# A minibinder against a Bradyrhizobium DUF4440 protein

The target is a DUF4440 domain-containing protein from Bradyrhizobium, possibly represented here by just one domain. Its site is built mainly from a short stretch of strand and loop and a second loop near the C-terminus. Every structure and outcome below is a computational prediction, and none comes from an assay.

Target sequence: MTVEPLPTASAGVVEFFRDWLETFAGYVREVDYASARPLFHPDVLAFGTHNDVIPGLDQWVTTQWDNVWPKTTGFRFVLDQTSVLASSDGSMATVIAPWTSTGYHPDDSAFPRPGRATMIFSRNGDGWLCVHSHMSLNRGVPQASHANRPVKAR

Starting binder, 92 residues: DNLRLILVIPEYEGYRFILLPERENGEVTIQLYMISEMEGTYQIYVDENGNIIEVESYEPSEEQKKLAEKVAKEMLELLKDTEEYKEIMKNR

Predicted structure:
Amino acid sequence: MTVEPLPTASAGVVEFFRDWLETFAGYVREVDYASARPLFHPDVLAFGTHNDVIPGLDQWVTTQWDNVWPKTTGFRFVLDQTSVLASSDGSMATVIAPWTSTGYHPDDSAFPRPGRATMIFSRNGDGWLCVHSHMSLNRGVPQASHANRPVKAR
Amino acid sequence: DNLRLILVIPEYEGYRFILLPERENGEVTIQLYMISEMEGTYQIYVDENGNIIEVESYEPSEEQKKLAEKVAKEMLELLKDTEEYKEIMKNR
Repeated sequence: MTVEPLPTASAGVVEFFRDWLETFAGYVREVDYASARPLFHPDVLAFGTHNDVIPGLDQWVTTQWDNVWPKTTGFRFVLDQTSVLASSDGSMATVIAPWTSTGYHPDDSAFPRPGRATMIFSRNGDGWLCVHSHMSLNRGVPQASHANRPVKAR
Repeated sequence: DNLRLILVIPEYEGYRFILLPERENGEVTIQLYMISEMEGTYQIYVDENGNIIEVESYEPSEEQKKLAEKVAKEMLELLKDTEEYKEIMKNR
């Protein structure tokens, strides 16, 4: 029995999603929700730090982005460890990427806050929208973070 | 009013402890952070008597829970007569 190779995306598609990840991470670091929103389908399905499915972008912003982006710093994906899979017809892609950030204890001391993401994209016209995001923290990383940065744009 | 107070024990039994009594939107919580560079951070809610009511982190061992409650009780004893703590706990 022969197992087909992983459906790794073409080099061009991989480079597109690496650029996408850098752009999104920049908006996270700036706490710029308004610029980030068009990257996502309005009905995006998300997992936050809880196990419940969060249906829709507005709810994801209020239940997770508000509790993470202003409270942490330095968010970035680890691009050289990022994989991109694509469906055979090119209509769907999956991005699998570790990420890092900085968390803060209540006394303002910093701690490393790394995690992982699985993000699923669907073609939308000539572009892509993220339709699912699953973010989780690495083992042993505390959930709470105590920075207090303003939201740049909602 | 949103109010918070922090008290820090820099080193005890291999951990740094941070106690955080806090009032936010009328809700009062008391969190204890038990921090080890080797093991990570335990984030624990306690009541006014220092007894654990909820754990938000990996589950501490039974011995770690005993240490956490002992330290929380001692830290709360230090705060009980302070005006800052009394204001956070007011009308509870």

The binder lays four β-strands and a loop against the target's His105 to Ser109 and Arg139 to His146. Each variant is made from, and compared with, the best design so far, called the working design.

## The sheet face over His105 and Pro106

Under the Thr41Ile variant, in binder strand 4, interaction with the target is predicted to be disfavoured. Thr41 rests against the target's His105 and Pro142, but with isoleucine the binder has no reliable placement. Both side chains are β-branched, so the added bulk or the missing hydroxyl is the likely cause.

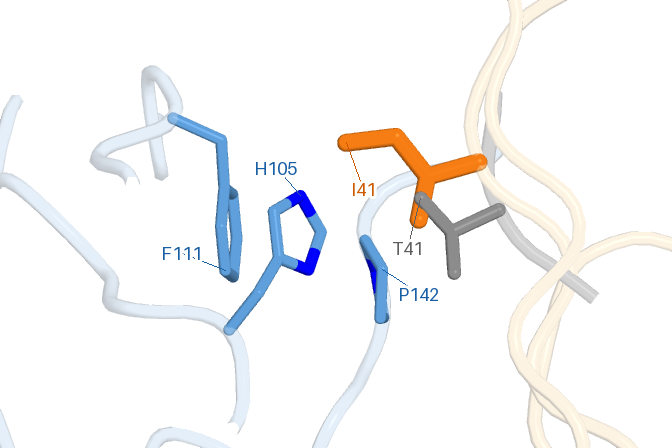
Thr41Ile beside the target's His105, Phe111 and Pro142, with the old side chain gray, the new one orange and target residues blue. Throughout, dashed lines are the polar contacts of just the one model drawn; the text follows the consensus of the predictions, so the two can differ.

The form combining Tyr33Asp and Ile35Ala in strand 3 with Tyr58Trp in the loop is expected to grip the target less tightly. Tyr33 touches the target's Pro106 and hydrogen-bonds to its His146, Ile35 meets its His105, and Tyr58 lies against its Arg139 and Gly140. The variant's position is uncertain. Stripping nonpolar surface from strand 3 could explain this, though no swap is isolated.

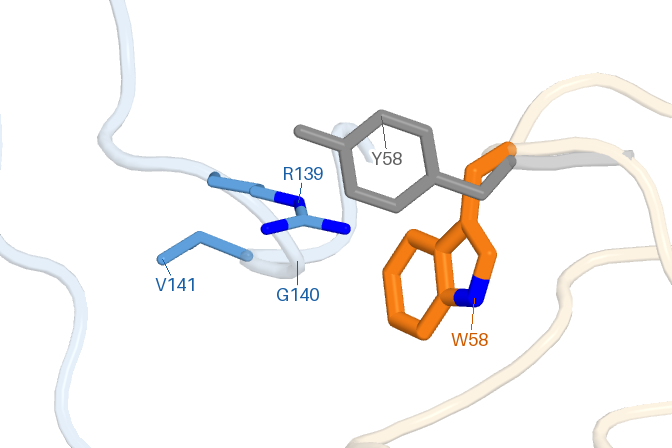
Tyr58Trp, laid onto the earlier design's pose, near the target's Arg139, Gly140 and Val141.

In silico, the affinity of the Arg4Asn, Gln31Thr and Met38Asp variant is about on par with the working design, which we keep. Position 4, in strand 1, loses its hydrogen bond to the target's His146. Positions 31 (strand 3) and 38 (a loop) make no lasting contact before or after. Meanwhile, binder Thr41 gains a hydrogen bond to the target's His105, and binder Gln43 engages the target's Pro142 and Gln143 backbone. The Arg4 bond seems dispensable, or at least replaceable.

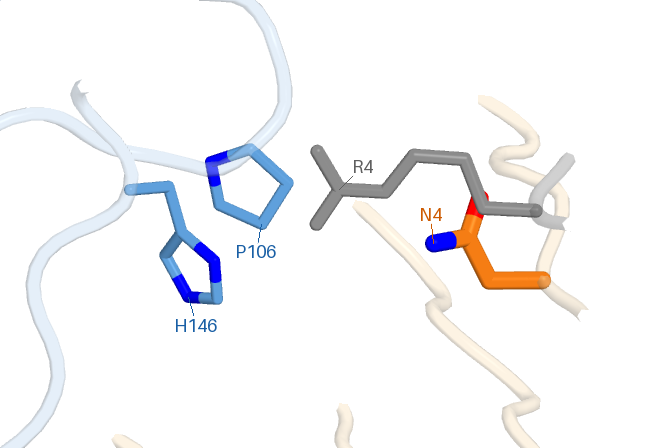
Arg4Asn near the target's Pro106 and His146.

With Ile18Val and Leu20Gln in strand 2, plus Tyr58Ala, the modelled interaction is disfavoured. Ile18 and Leu20 both cover the target's Pro106, and Ile18 also reaches its Asp107. No dependable pose emerges. A proline ring suits greasy neighbours, so shortening one and making the other polar may hurt, as may losing the ring at position 58.

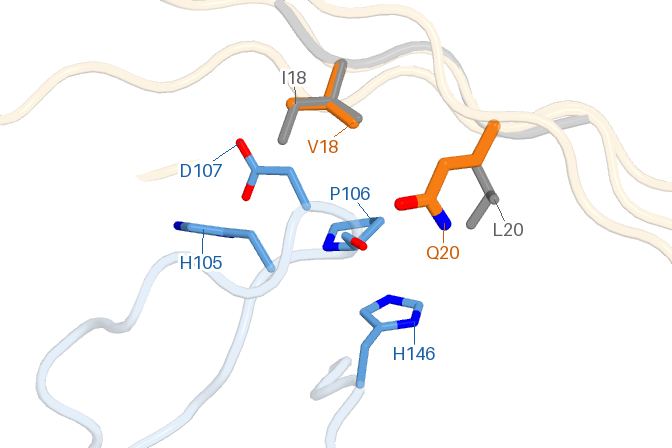
Leu20Gln and Ile18Val, laid onto the earlier design's pose, near the target's His105, Pro106, Asp107 and His146.

The Arg16Gln and Ile35Arg form is predicted to hold the target less tightly. Arg16, in strand 2, makes a salt bridge with the target's Asp107 and a hydrogen bond to its Ser109. Glutamine cannot supply that charge, while arginine at 35 puts a charge where a hydrocarbon meets the target's His105. Either could explain why the binder finds no settled position.

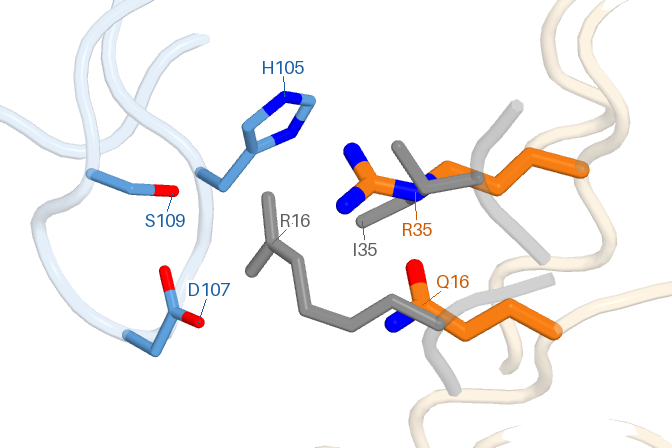
Ile35Arg and Arg16Gln near the target's His105, Asp107 and Ser109.

## The binder's loop and the middle of strand 3

With Glu56Asp and Tyr58Arg in the loop and Glu83Pro in helix 2, computed affinity improves, and this becomes the working design. Asp56 touches the target's Gln143, where the longer glutamate has no stable contact. Arg58 gives up tyrosine's packing and only grazes the target's Gly140, while position 83 stays out of the interface. Binder Thr41 also gains a hydrogen bond to the target's His105. The new contacts may account for the gain, but no single swap can take the credit.

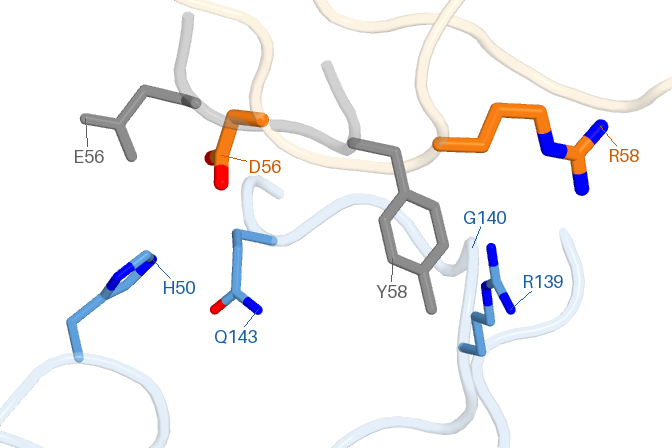
Tyr58Arg and Glu56Asp near the target's His50, Arg139, Gly140 and Gln143.

Under Tyr33Trp and the loop swap Asn51Glu, interaction is predicted to be favoured, and both are carried forward. In the preceding design, Tyr33 touches the target's His105 and Pro106 and hydrogen-bonds to its His146. Tryptophan gives up that bond but spreads across His105, Pro106, Phe111, Pro142, Ala144 and His146, bridging both stretches of the site. Elsewhere, binder Gln43 meets the target's Pro142, and the Arg58 backbone hydrogen-bonds to the target's Gly140 backbone. Position 51 has no persistent contact either way, so the broad indole is the likelier contributor, though it is not tested alone.

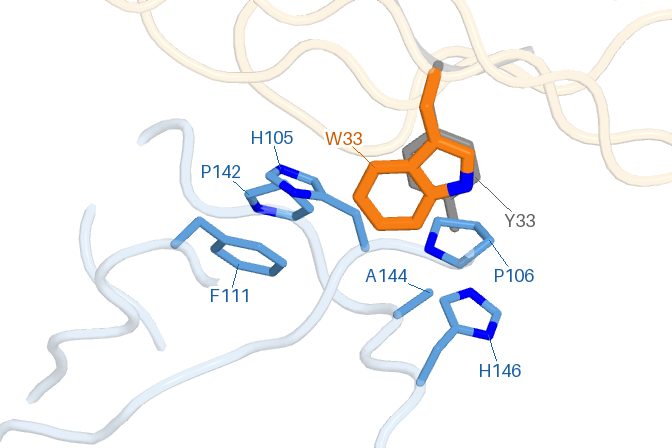
Tyr33Trp among the target's His105, Pro106, Phe111, Pro142, Ala144 and His146.

## Polar contacts at Asp107, His105 and Gly140

The Arg16His form is expected to grip the target far less tightly. Arginine's links to the target's Asp107 and Ser109 give way to an ill-defined complex. Histidine is shorter and mostly neutral, so this lone swap suggests that the position needs both reach and positive charge.

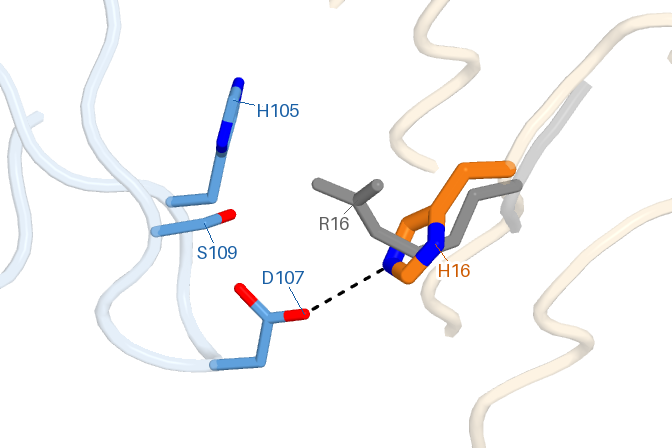
Arg16His near the target's His105, Asp107 and Ser109.

In silico, the Arg4His, Arg16Phe and Thr41Gln variant's affinity falls far below the working design's. Arg4 only brushes the target's Pro106 and His146 at this stage. Phenylalanine, however, cannot form Arg16's salt bridge, and glutamine may be too long to copy Thr41's hydrogen bond to the target's His105. The binder cannot be placed with certainty, and the blame cannot be divided.

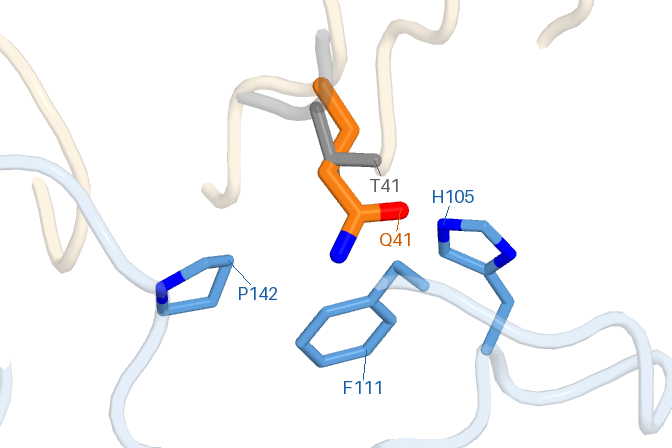
Thr41Gln, laid onto the earlier design's pose, near the target's His105, Phe111 and Pro142.

Under Arg58Glu, the modelled interaction is strongly disfavoured. The backbone hydrogen bond to the target's Gly140 survives, and glutamate even adds packing there, although binder Thr41 loses its packing against the target's His105. These small shifts do not readily explain so large a drop. Nor does simple electrostatics, since the target's Arg139 is nearby.

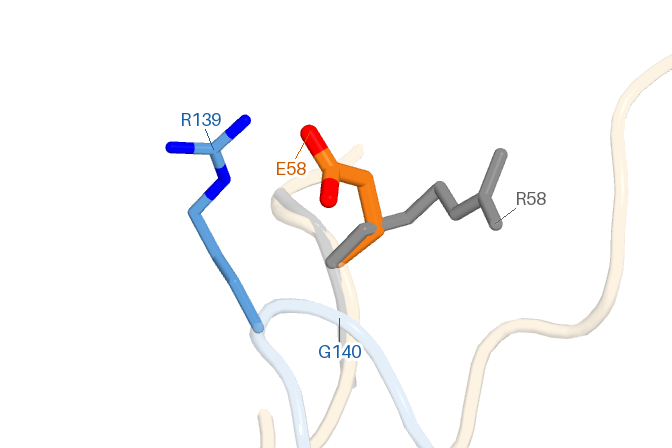
Arg58Glu near the target's Arg139 and Gly140.

The Thr41Lys form is predicted to hold the target much more weakly. Threonine hydrogen-bonds to the target's His105 and fits against that ring and Pro142, whereas lysine leaves the docking unresolved. Together with the isoleucine result, this suggests a tight space suited to a small hydroxyl-bearing side chain.

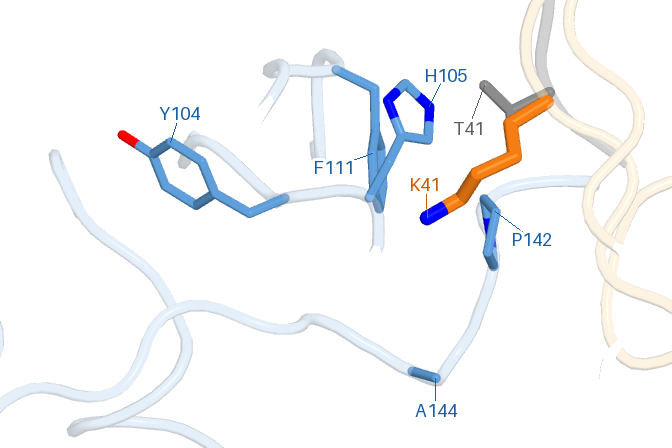
Thr41Lys, laid onto the earlier design's pose, near the target's Tyr104, His105, Phe111, Pro142 and Ala144.

## Across the sheet, from strand 1 to strand 4

With Trp33Gly, Ile35Gln and Gln43Val, computed affinity declines steeply. Glycine removes the ring that spans the site, glutamine makes the contact with the target's His105 polar, and valine shortens the strand 4 side chain that reaches its Pro142. No clear binding mode remains. Losing the indole is a plausible cause, and glycine may also destabilise the strand.

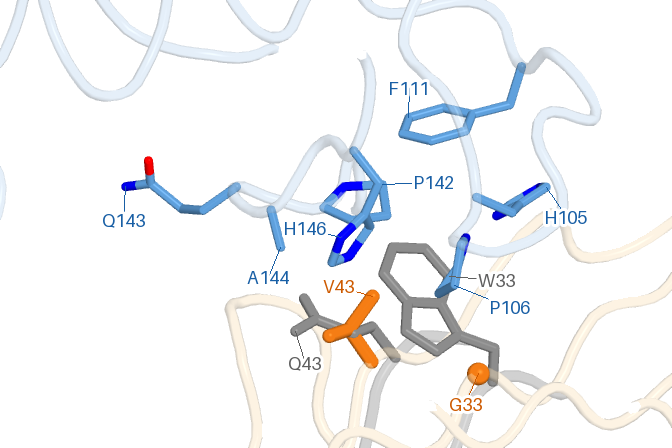
Trp33Gly and Gln43Val near the target's His105, Pro106, Phe111, Pro142 and His146.

Under Arg4Lys, Arg16Ser and Ile35Leu, interaction is predicted to be heavily disfavoured, and the pose is doubtful. Lysine keeps the charge at the marginal position 4, and leucine keeps a hydrocarbon facing the target's His105. Serine is too short and uncharged to replace the bridge to the target's Asp107, making it the leading suspect, though even conservative swaps can matter.

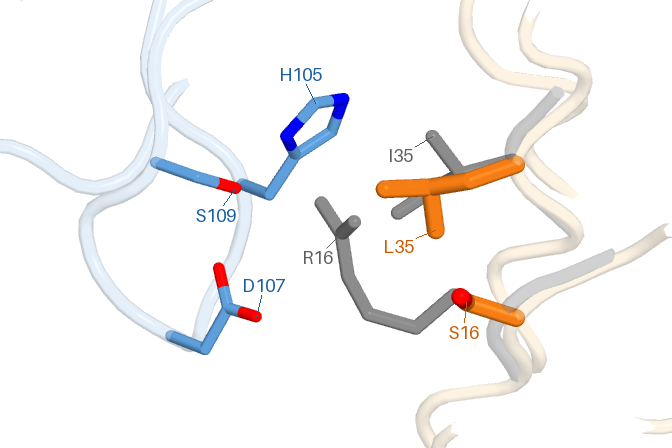
Arg16Ser and Ile35Leu, laid onto the earlier design's pose, near the target's His105, Asp107 and Ser109.

The Gln31Leu, Trp33Phe and Arg58Ala form is expected to grip far less tightly. In the working design, Gln31 skims the target's Ala144 and His146, Trp33 covers the middle of the site, and Arg58 bonds to the target's Gly140 through its backbone. The variant has no trustworthy placement. Phenylalanine is smaller than tryptophan and lacks tyrosine's hydroxyl, so it may offer the advantages of neither, but the other swaps could contribute.

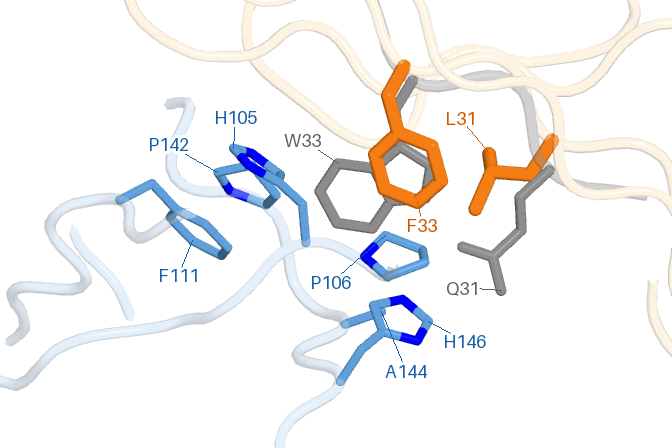
Trp33Phe and Gln31Leu near the target's Pro106, Phe111, Pro142, Ala144 and His146.

In silico, the Ile6Ala variant's affinity drops sharply. Ile6 reaches from strand 1 to the target's Pro106, and alanine no longer maintains any contact. The methyl group probably leaves a gap in the nonpolar cover around that proline.

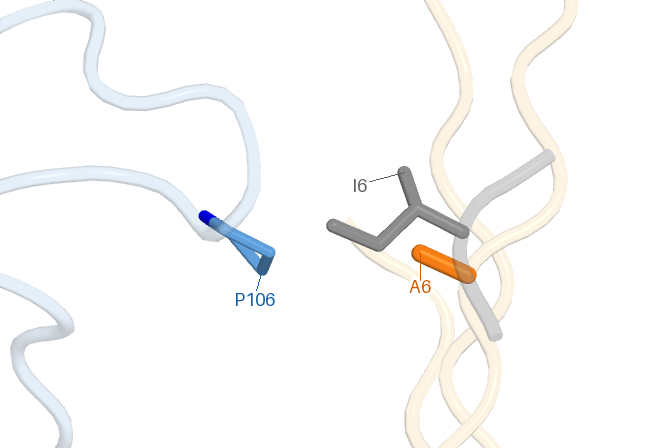
Ile6Ala beside the target's Pro106.

Under Tyr42Gln, in strand 4, the modelled interaction is strongly favoured, and this becomes the working design. Neither side chain holds a contact with the target, yet new contacts appear elsewhere. Binder Leu20 reaches the target's His146, binder Thr41 meets its Phe111, and binder Glu24, in strand 2, forms a salt bridge with its helical Lys71. The effect seems indirect, perhaps a change in how the sheet sits.

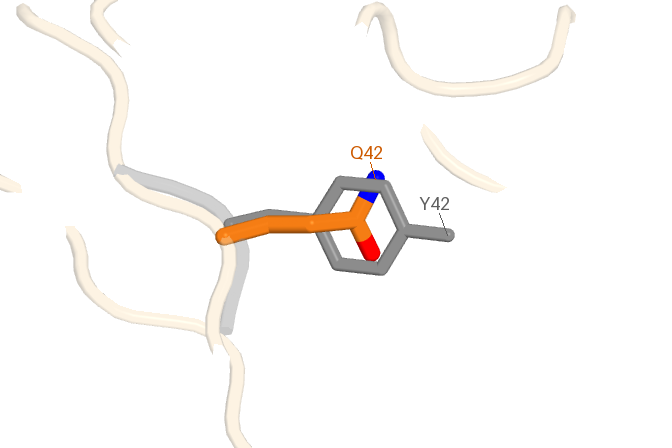
Tyr42Gln, with no target residue close enough to be drawn.

The Arg16Tyr, Leu20Glu and Thr41Trp form is predicted to bind far less tightly, with no convincing pose. Tyrosine forfeits the salt bridge to the target's Asp107, glutamate puts a charge against its Pro106 and His146, and tryptophan probably crowds the space by its His105 and Phe111. Any of these could be responsible.

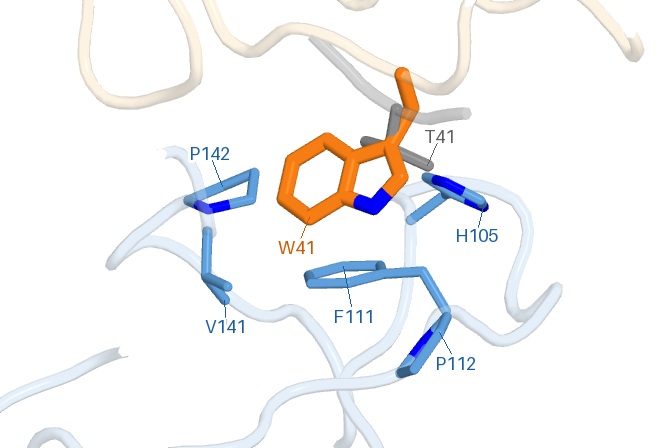
Thr41Trp, laid onto the earlier design's pose, near the target's His105, Phe111, Pro112, Val141 and Pro142.

## The whole interface

The best design overall carries Tyr33Trp, Tyr42Gln, Asn51Glu, Glu56Asp, Tyr58Arg and Glu83Pro. It is predicted to bind far better than the starting binder, and its interface is modelled with confidence.

Final sequence: DNLRLILVIPEYEGYRFILLPERENGEVTIQLWMISEMEGTQQIYVDENGEIIEVDSREPSEEQKKLAEKVAKEMLELLKDTPEYKEIMKNR

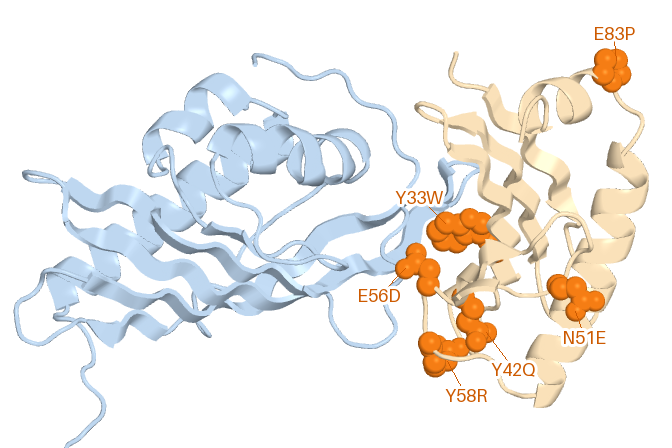
The final complex, with the target pale blue, the binder pale orange and side chains that differ from the start shown as orange spheres.

The predictions favour a binder that surrounds the target's Pro106 and His105 with nonpolar side chains: Ile6, Ile18, Leu20, Ile35 and a broad Trp33 that also reaches the C-terminal loop. Around this patch, they favour long, positive Arg16 facing the target's Asp107 and Ser109, and small Thr41 hydrogen-bonding to its His105. At the rim, short Asp56 bonds to the target's backbone at Gln143 and Ala144, Arg58 lies by its Gly140, and Glu24 pairs with its Lys71. Glutamine is preferred to tyrosine at binder position 42, despite making no direct contact.

The predictions argue against replacing Arg16, enlarging Thr41, trimming Ile6 or putting glutamate at 58, each of which is supported by a single swap. Combined swaps suggest, less firmly, avoiding smaller or polar side chains in the rest of the nonpolar patch.